User: I have two sequences to work from, with residues numbered sequentially along each chain as shown rather than by an antibody scheme.
Target, the RNA-binding protein with PAS domain from Mycolicibacterium: MPDGDGPAVDEAGPPQMHVGWFRFFADDERWDWSPEAQPVDRERVTRLLDGQRTATQPFTARDRIVDERGEVHDVAVVGHPLSDDGKVVGTQGVYVHVAPADAIRQQSISAAVAEIAENRSAIEQAKGMLMLIYRLDADQAFDLLKWRSQETNTRLRNLAAQLTADVVAMDYGDTLPTRAQFDEILLTAHLRIPDTG
Binder, a nanobody, as it starts: EVQLVESGGGLVQPGGSLRLSCAASGGDSDLSKAGWFRQAPGKEREFVAAIFAIIDLTAYADSVKGRFTISADNSKNTAYLQMNSLKPEDTAVYYCAKFTDGGYSDWGQGTLVTVSS

Structure prediction before any mutation:
């Protein structure tokens, strides 16, 4: 192996990978690391090698670690026996640390998730109300909402939002509205959707 | 492939009543979402009634509200249209239709209802 020069880190490609080498000498319990090995990677590799430090055959080990920001790191080791004069005296190998996706890809995923969640928020609110009103499960409530959307040629999100607004606007005192009052709202909500063309 | 068969049509005097039936058989014969439509001579087919059977939620065209009642029997894969207080303008061929994703895709052959003196 060249004198500790690992492959260059390619920060332009996803995912980011950090590669290093290690050697462990069992007699004096000494570790040698490539110069770029970070303390946290040394700790992760040491933990992964627990029970493998005097292995007599090549091995692989892998760990998935969630950091304090909730981001996933993968660490993998490919190791093999370190031998001296036919006797196993330790372990050596390489490690790979696969860092989380870059910030741009993560931002794009977060934005897409936020838009999906907002659209699903209106629909999920309407489903929840229909589940309560009609004692339906979530799939049945969604099917009911789709049925009204298609019967009235109304976009599902717009119908869901209008239904929620209509229910919130109901003025009732000590008792909840009747089933018939909810039926009327569901059957006519499409007529109150603002005309945007 | 589902097959829908309507029955119960006929000749009736104004003010009379008829009950139409729509039996589904074959393929996916579930009528949990079903509708009735009608077509008078020289006119386009128009909506009459629809049902979401699981909760017995019904919708009607304004021209038939209070006079017609749609119902379904899920155990028999059958939908019904009870027509009361019939008027000459109710004269039409009545079609049963099954609702699926994307709209009404399966239709019966129709049953003729004639309302005249």
């Amino acid at each position: 192996m060249p004198d500790g020069d690992g492959p260059a880190v390619d920060e332009a490609g996803p995912p980011q990978m950090h590669v290093g080498w290690f050697r462990f000498f069992a007699d004096d319990e000494r570790w040698d690391w490539s110069p770029e090995a970070q303390p946290v990677d040394r700790e992760r590799v040491t933990r992964l090698l627990d029970g493998q430090r005097t292995a007599t055959q090549p091995f692989t080990a892998r760990d998935r670690i969630v950091d304090e920001r909730g981001e996933v790191h993968d660490v993998a080791v490919v190791g093999h026996p370190l031998s001296d004069d036919g006797k196993v005296v330790g372990t050596q190998g390489v490690y790979v640390h696969v860092a989380p996706a870059d910030a741009i890809r993560q931002q794009s995923i977060s934005a897409a998730v936020a838009e999906i969640a907002e659209n699903r928020s209106a629909i999920e609110q309407a489903k929840g109300m229909l589940m309560l009103i009609y004692r339906l499960d979530a799939d049945q409530a969604f099917d009911l909402l789709k049925w009204r959307s298609q019967e009235t040629n109304t976009r599902l999100r717009n119908l869901a939002a209008q239904l929620t607004a209509d229910v919130v606007a109901m003025d009732y005192g000590d008792t909840l509205p009747t089933r018939a009052q909810f039926d009327e709202i569901l059957l006519t909500a499409h007529l109150r959707i603002p005309d945007t063309g | 492939e589902v097959q829908l068969v309507e029955s119960g049509g006929g000749l009736v005097q104004p003010g009379g009543s008829l009950r139409l039936s729509c039996a589904a058989s074959g393929g996916d014969s579930d009528l949990s979402k079903a509708g009735w439509f009608r077509q008078a001579p020289g006119k386009e087919r128009e909506f009459v009634a629809a049902i979401f059977a699981i909760i017995d939620l019904t919708a009607y065209a304004d021209s038939v509200k209070g006079r017609f009642t749609i119902s379904a029997d899920n155990s028999k894969n059958t939908a019904y249209l009870q027509m009361n207080s019939l008027k000459p303008e109710d004269t039409a061929v009545y079609y049963c239709a099954k609702f699926t994703d994307g709209g009404y895709s399966d239709w019966g052959q129709g049953t003729l209802v004639t309302v005249s003196s």
Where does the binder sit, and how far can I trust what you say?

Expert: It sits mostly on helices of the target, around Tyr134, Gln140 to Glu151 and Arg179 to Leu187, with Leu136 in a loop. In CDR1, the binder's Lys33 makes a salt bridge with the target's Asp143 and touches Trp147. In CDR2, Phe52 packs against Asp143, Leu144 and Trp147; Ile55 against Tyr134, Leu136 and Leu144, with a backbone hydrogen bond to Arg179; and Leu57 against Asp183, Leu186 and Leu187. In CDR3, Phe99 covers Trp147, Gln150 and Glu151, Asp101 forms a salt bridge with Lys146, and Tyr104 packs on and hydrogen-bonds to Glu151. Treat all of it as reasoned guesswork: a structure prediction model supplies both the structures and the effects on binding, and none of it is measured.

User: The first candidate carries I55L and Y104M at two of those contacts, plus F99W. How does it look for binding?

Expert: Poor; predicted binding deteriorates sharply, and the baseline stays as it is. The model no longer places the binder with confidence, so there are no new contacts to read. One plausible factor is that methionine can't replace the polar contact Tyr104 makes with the target's Glu151, but three swaps came together and none can be singled out.

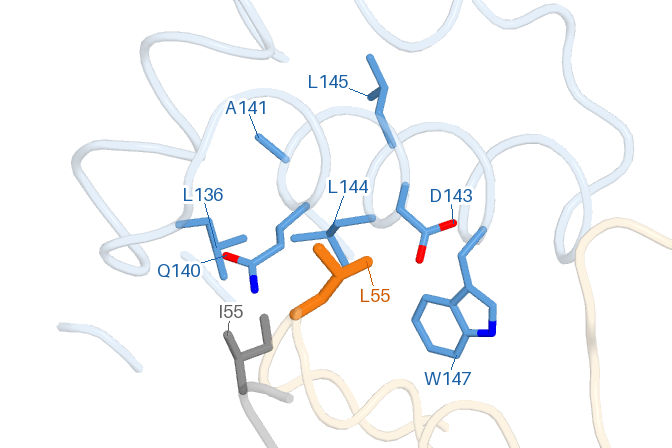
I55L near the target's Leu136, Leu144 and Trp147, with the old side chain in gray, the new one in orange and the target in blue; the variant is laid onto the earlier design's pose. Each close-up shows one of several predicted models, with close polar atoms joined by dashes; the text follows the consensus of the predictions, so the two can differ.

User: Take K33L in CDR1 with A50R in CDR2, where Ala50 lies near Trp147 and Glu151. If these were the only differences from the baseline, would binding remain the same?

Expert: No, it would decrease by a large margin, according to the prediction, so neither swap is kept. Again the pose is lost. Leucine has no charge to pair with the target's Asp143, which may be part of the cost; arginine is also far bulkier than alanine. The pair doesn't show which matters more.

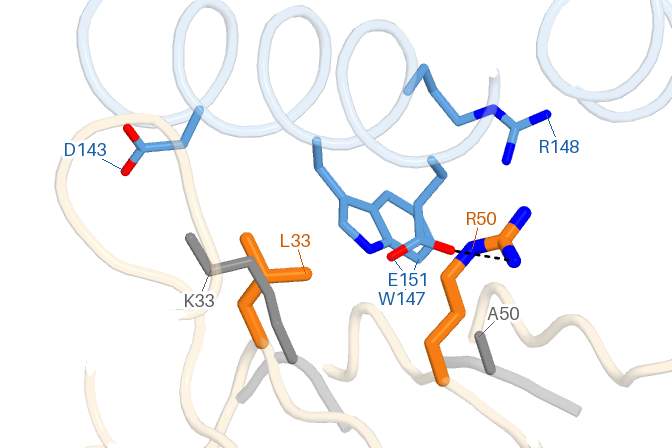
K33L and A50R beside the target's Asp143, Trp147, Arg148 and Glu151.

User: Explain what I51V in CDR2 and G102R in CDR3 do to the binding of the binder. Both positions only graze the target, at Trp147 and Gln150.

Expert: They are predicted to impair binding, clearly though not drastically, and the baseline is unchanged. Both new residues still only graze the same target residues. Elsewhere Ile54 gains packing on Gln140 and Phe99 on Lys146, so the contacts don't explain the loss.

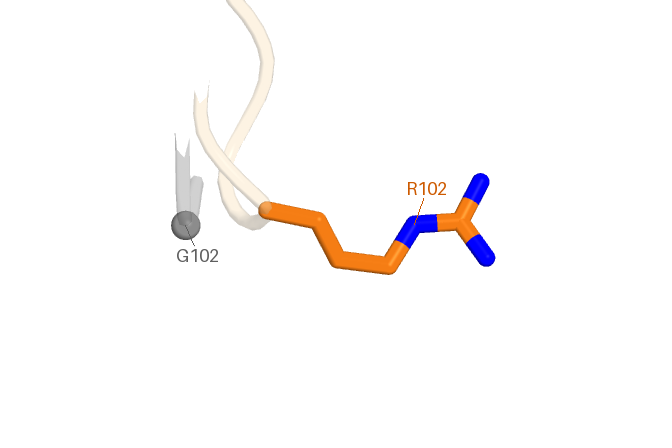
G102R, with the old binder laid onto the new pose; no target residue is close enough to be drawn.

User: Now three CDR2 swaps: A50V, I54L and I55M. Ile54 lies lightly against Leu136 and Gln140. Is this variant a weaker or stronger partner for the target?

Expert: Weaker, it appears, and by a lot in the model's estimate. The baseline stands. No reliable pose comes back, so the old contacts of Ala50, Ile54 and Ile55 can't be compared with new ones. Methionine is a longer, more flexible side chain than isoleucine and may suit the spot at 55 less well, but the trio leaves that open.

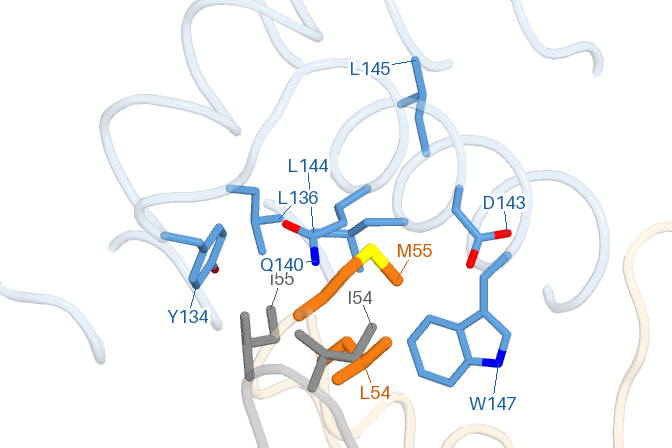
I54L and I55M near the target's Tyr134, Leu136, Gln140 and Leu144, with the variant laid onto the earlier design's pose.

User: Suppose I54L comes instead with T58G, where Thr58 grazes Leu187, and D101G, which removes the acid facing Lys146. Does that strengthen the binding of the binder to the target?

Expert: Yes, predicted binding gets stronger, and all three swaps enter the baseline. Leu54 now packs properly on the target's Leu136 and Gln140. Gly58 still only grazes Leu187. The salt bridge from 101 to Lys146 is gone, but the backbone of Gly101 hydrogen-bonds to Gln150. The fuller greasy contact at 54 probably helps, though the three swaps aren't separated.

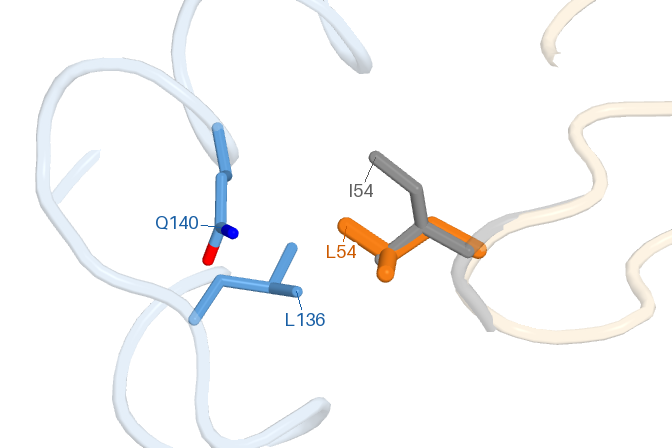
I54L against the target's Leu136 and Gln140.

User: From that new baseline, predict the consequence of L54H and G58H for target engagement.

Expert: Probably much weaker engagement, so Leu54 and Gly58 stay. The confident pose disappears. Histidine is more polar than leucine and may sit poorly against the target's Leu136, yet the second histidine, near Leu187, could be equally to blame.

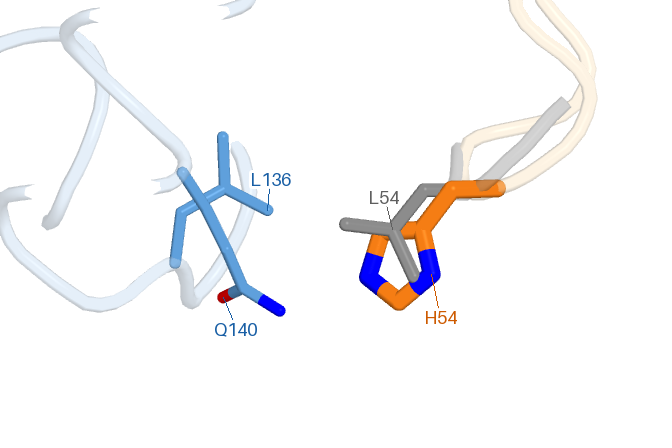
L54H beside the target's Leu136 and Gln140.

User: A single swap in CDR3, then: Y104N, at the tyrosine that meets Glu151. How does it look for binding?

Expert: Poor; binding is predicted to deteriorate, and Tyr104 remains. Asn104 has no steady contact with the target. Phe99 also loses Trp147 and Gln150, and Gly101 loses its backbone hydrogen bond to Gln150. Asparagine is polar but smaller and not aromatic, so it probably can't fill tyrosine's place. Here the swap stands alone, so the loss belongs to it.

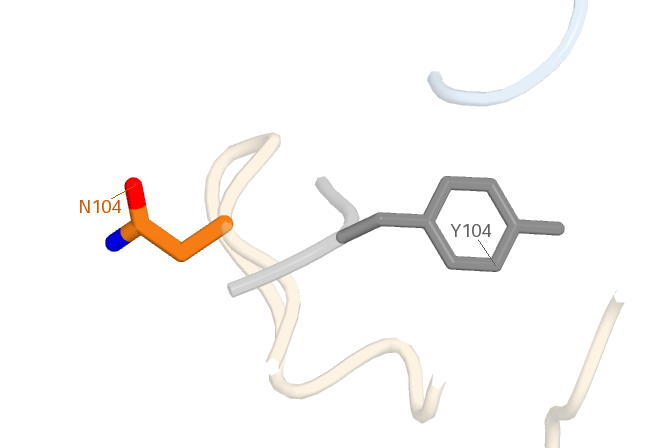
Y104N, with the old binder laid onto the new pose; no target residue is close enough to be drawn.

User: Back to CDR2 with L54I and I55M. If these were the only differences from the baseline, would binding remain the same?

Expert: No, it would decrease strongly, by the model's reckoning, and both swaps are dropped. Ile54 keeps Gln140 but loses its packing on the target's Leu136. Met55 keeps every contact Ile55 had, including the backbone hydrogen bond to Arg179. The one lost contact seems small for so large a drop, so the contacts explain only part of it.

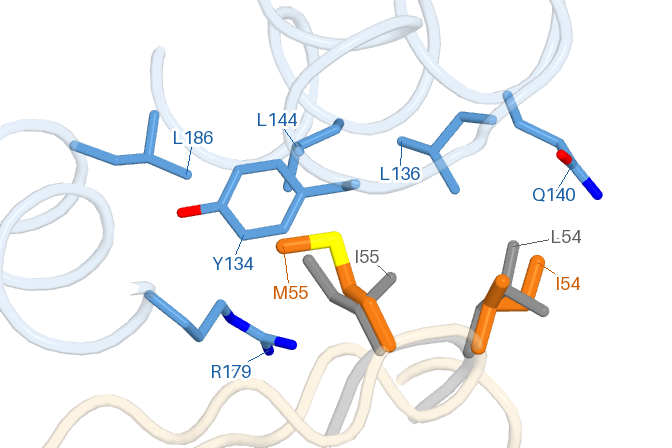
L54I and I55M near the target's Tyr134, Leu136, Gln140 and Arg179.

User: Explain what I55R together with F99A does to the binding of the binder.

Expert: It is predicted to impair binding badly, so the baseline holds. Arg55 hydrogen-bonds through its side chain to the backbone of the target's Tyr134 and Arg135 and keeps Leu136, but it no longer packs on Tyr134 or Leu144. Ala99 reaches nothing steadily, and the whole pose shifts. A charged side chain probably suits this largely greasy spot badly, though this pair alone can't prove it.

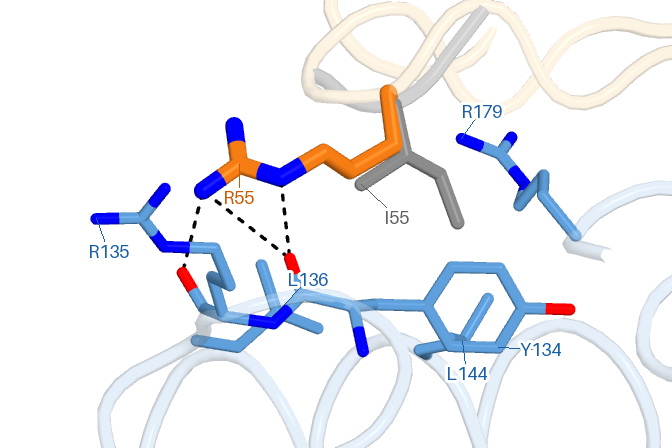
I55R near the target's Tyr134, Arg135, Leu136, Leu144 and Arg179.

User: Then separate them. With F99A alone and Ile55 kept, is the variant a weaker or stronger partner for the target?

Expert: Stronger, it appears from the prediction, and F99A joins the baseline. Ala99 gives up Phe99's packing on Trp147, Gln150 and Glu151, while Leu57 gains contact with Trp147. That gain may compensate, but the contacts don't fully account for an improvement. It does point to I55R as the damaging half of the previous pair.

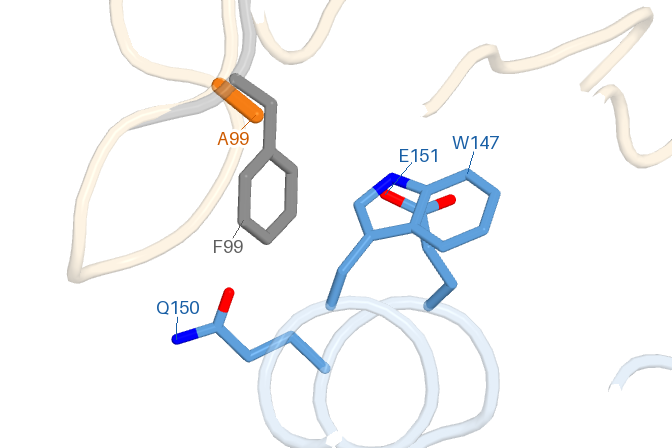
F99A beside the target's Trp147, Gln150 and Glu151.

User: Consider L54F, L57I and G58A, all in CDR2. Do they strengthen the binding of the binder to the target?

Expert: No, predicted binding gets weaker, and none is kept. Phe54 still packs on Leu136 and Gln140, and Ala58 still grazes Leu187. Ile57 keeps Trp147, Asp183 and Leu187 but loses the target's Leu186. Isoleucine's different shape may fill that spot less well, but the swaps can't be told apart.

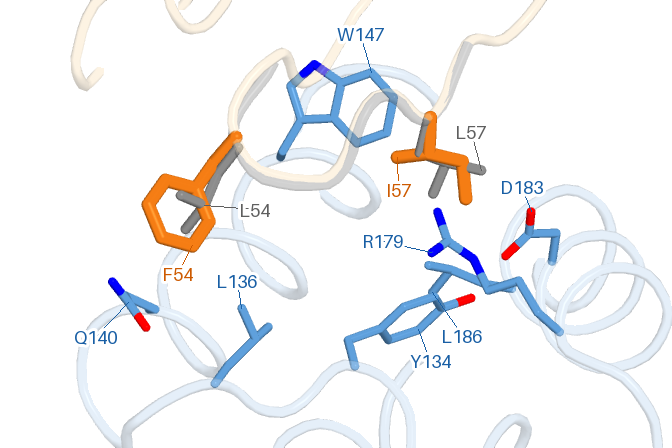
L54F and L57I among the target's Leu136, Gln140, Trp147, Asp183 and Leu186.

User: Predict the consequence of F52R for target engagement, at the CDR2 phenylalanine on Asp143, Leu144 and Trp147.

Expert: Probably far weaker engagement, so Phe52 stays. No trustworthy pose results. Arginine's charge might have appealed to Asp143, but it probably doesn't make up for losing an aromatic ring beside Leu144 and Trp147. This swap was alone, so the damage is its own.

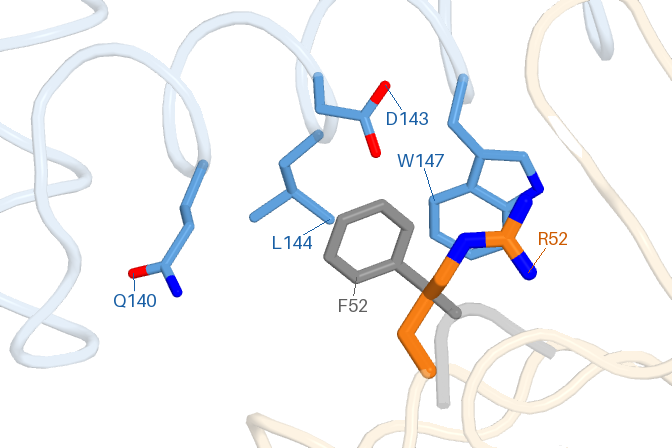
F52R beside the target's Asp143, Leu144 and Trp147.

User: How does an uncharged choice there, F52Q, look for binding when paired with D56S, near Arg179?

Expert: Poor; binding is predicted to deteriorate greatly, and the baseline is untouched. Gln52 keeps only Trp147, losing Asp143 and Leu144. Ser56 loses its light contact with Arg179, and Leu57 loses Trp147. Glutamine is polar and lacks the ring, which probably hurts, though D56S may contribute.

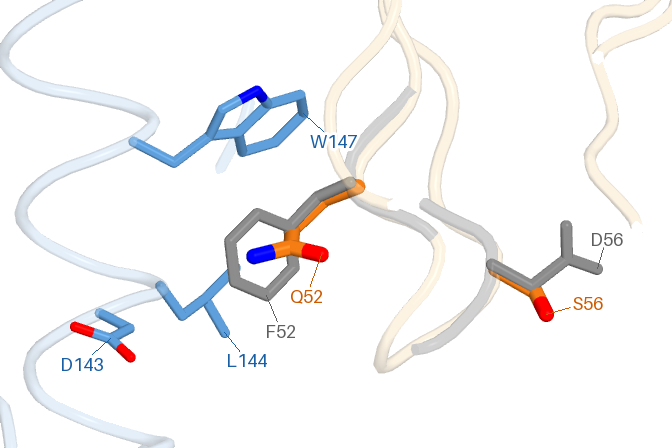
F52Q and D56S near the target's Asp143, Leu144 and Trp147, with the old binder laid onto the new pose.

User: Try I55R again, now with A59L and G102I. Ala59 grazes Trp147, Arg148 and Leu187. If these were the only differences from the baseline, would binding remain the same?

Expert: No, it would decrease heavily, the model suggests, and all three are left out. The pose is no longer confident. Arginine at 55 again replaces a greasy side chain beside Tyr134 and Leu144, a likely contributor; the larger residues at 59 and 102 can't be cleared or blamed.

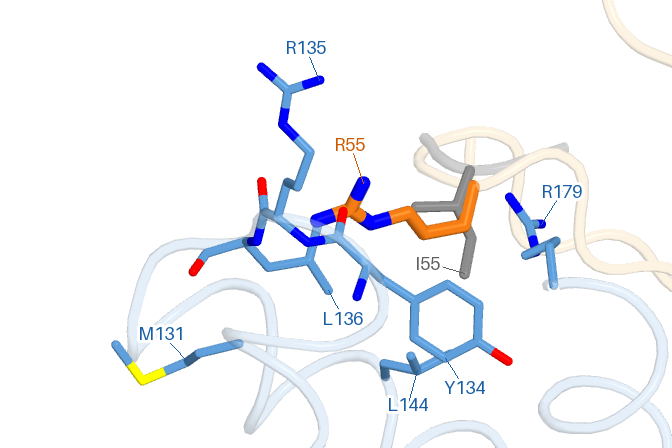
I55R near the target's Tyr134, Leu136, Leu144 and Arg179, with the variant laid onto the earlier design's pose.

User: Explain what D56S and A59Y do to the binding of the binder.

Expert: They are predicted to impair it, plainly rather than severely, so Asp56 and Ala59 stay. Tyr59 actually packs on the target's Trp147 and Leu187, more than Ala59 managed, and Ser56 still grazes Arg179. Serine lacks aspartate's negative charge near that arginine, which may cost something, but extra contact clearly didn't bring a better prediction.

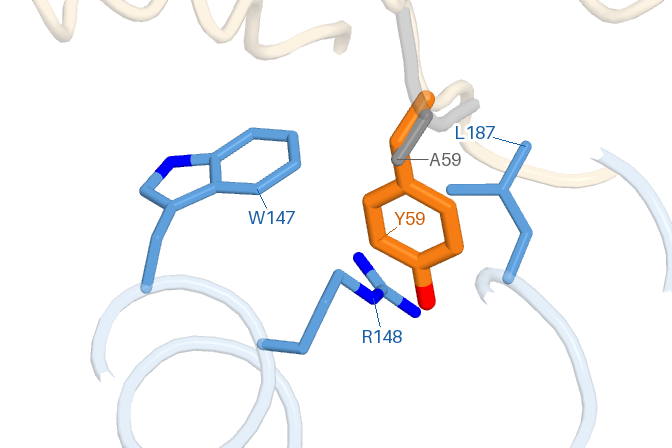
A59Y beside the target's Trp147, Arg148 and Leu187.

User: Last, A99R and G103E in CDR3, where neither Ala99 nor Gly103 holds the target steadily. Is this variant a weaker or stronger partner?

Expert: Stronger, it appears from the prediction, and both swaps join the baseline. Arg99 forms a salt bridge with the target's Glu151, packs on Gln150 and hydrogen-bonds through its side chain to that residue's backbone. Glu103 has no steady contact, and Gly101 loses its backbone hydrogen bond to Gln150. Opposite charges at 99 and Glu151 probably help, though G103E was never tested apart.

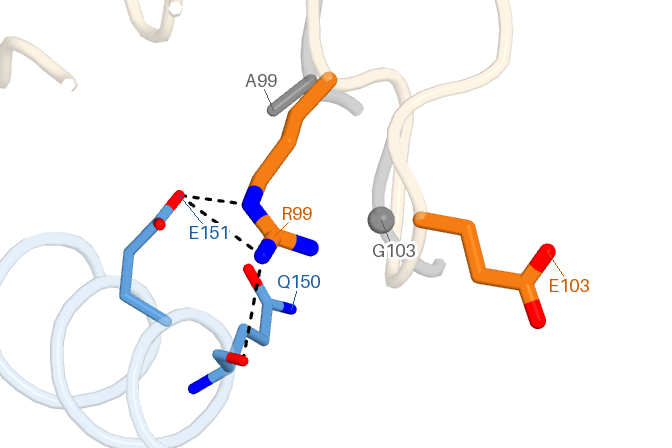
A99R and G103E near the target's Gln150 and Glu151.

User: So which design comes out on top?

Expert: This last one, carrying I54L, T58G, D101G, F99R by way of alanine, and G103E. It is predicted to bind far better than the start, with a confident modelled interface.
Final binder: EVQLVESGGGLVQPGGSLRLSCAASGGDSDLSKAGWFRQAPGKEREFVAAIFALIDLGAYADSVKGRFTISADNSKNTAYLQMNSLKPEDTAVYYCAKRTGGEYSDWGQGTLVTVSS

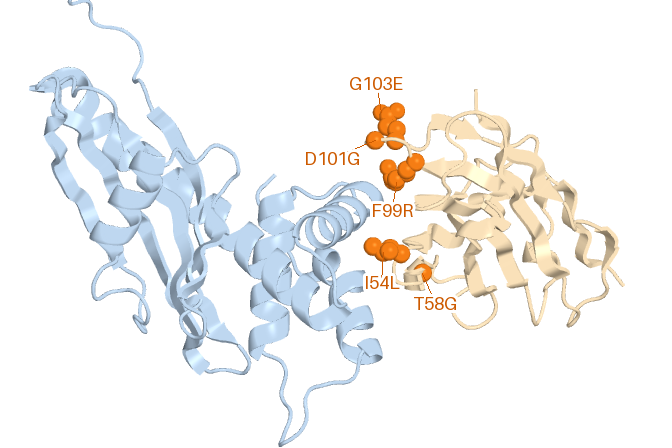
The whole final complex, target pale blue and binder pale orange, with the side chains that differ from the start as orange spheres.

User: What does this target want from a binder?

Expert: The predictions favor a greasy CDR2 flanked by polar and charged contacts. At 52, keep phenylalanine on Leu144 and Trp147; arginine alone was ruinous, and glutamine did badly in company. At 55, keep isoleucine by Tyr134, Leu136 and Leu144: every design with leucine, methionine or arginine there fell far behind, with the case against arginine the clearest. Leucine looks best at 54, against Leu136 and Gln140, and serves well at 57, though their replacements were always tested in combinations.

Around these, Lys33 pairs with Asp143, and its one replacement, also in company, failed. Tyr104 should stay on Glu151, since asparagine alone weakened the prediction. At 99, an aromatic isn't needed: alanine improved on phenylalanine, and arginine, arriving with G103E, adds a charge partner for Glu151. Avoid charge at 52 and 55, and be wary of bulk at 50 and 59, where larger residues appeared only in losing combinations. Above all, don't just count contacts: some candidates kept or gained them and were still predicted to bind worse.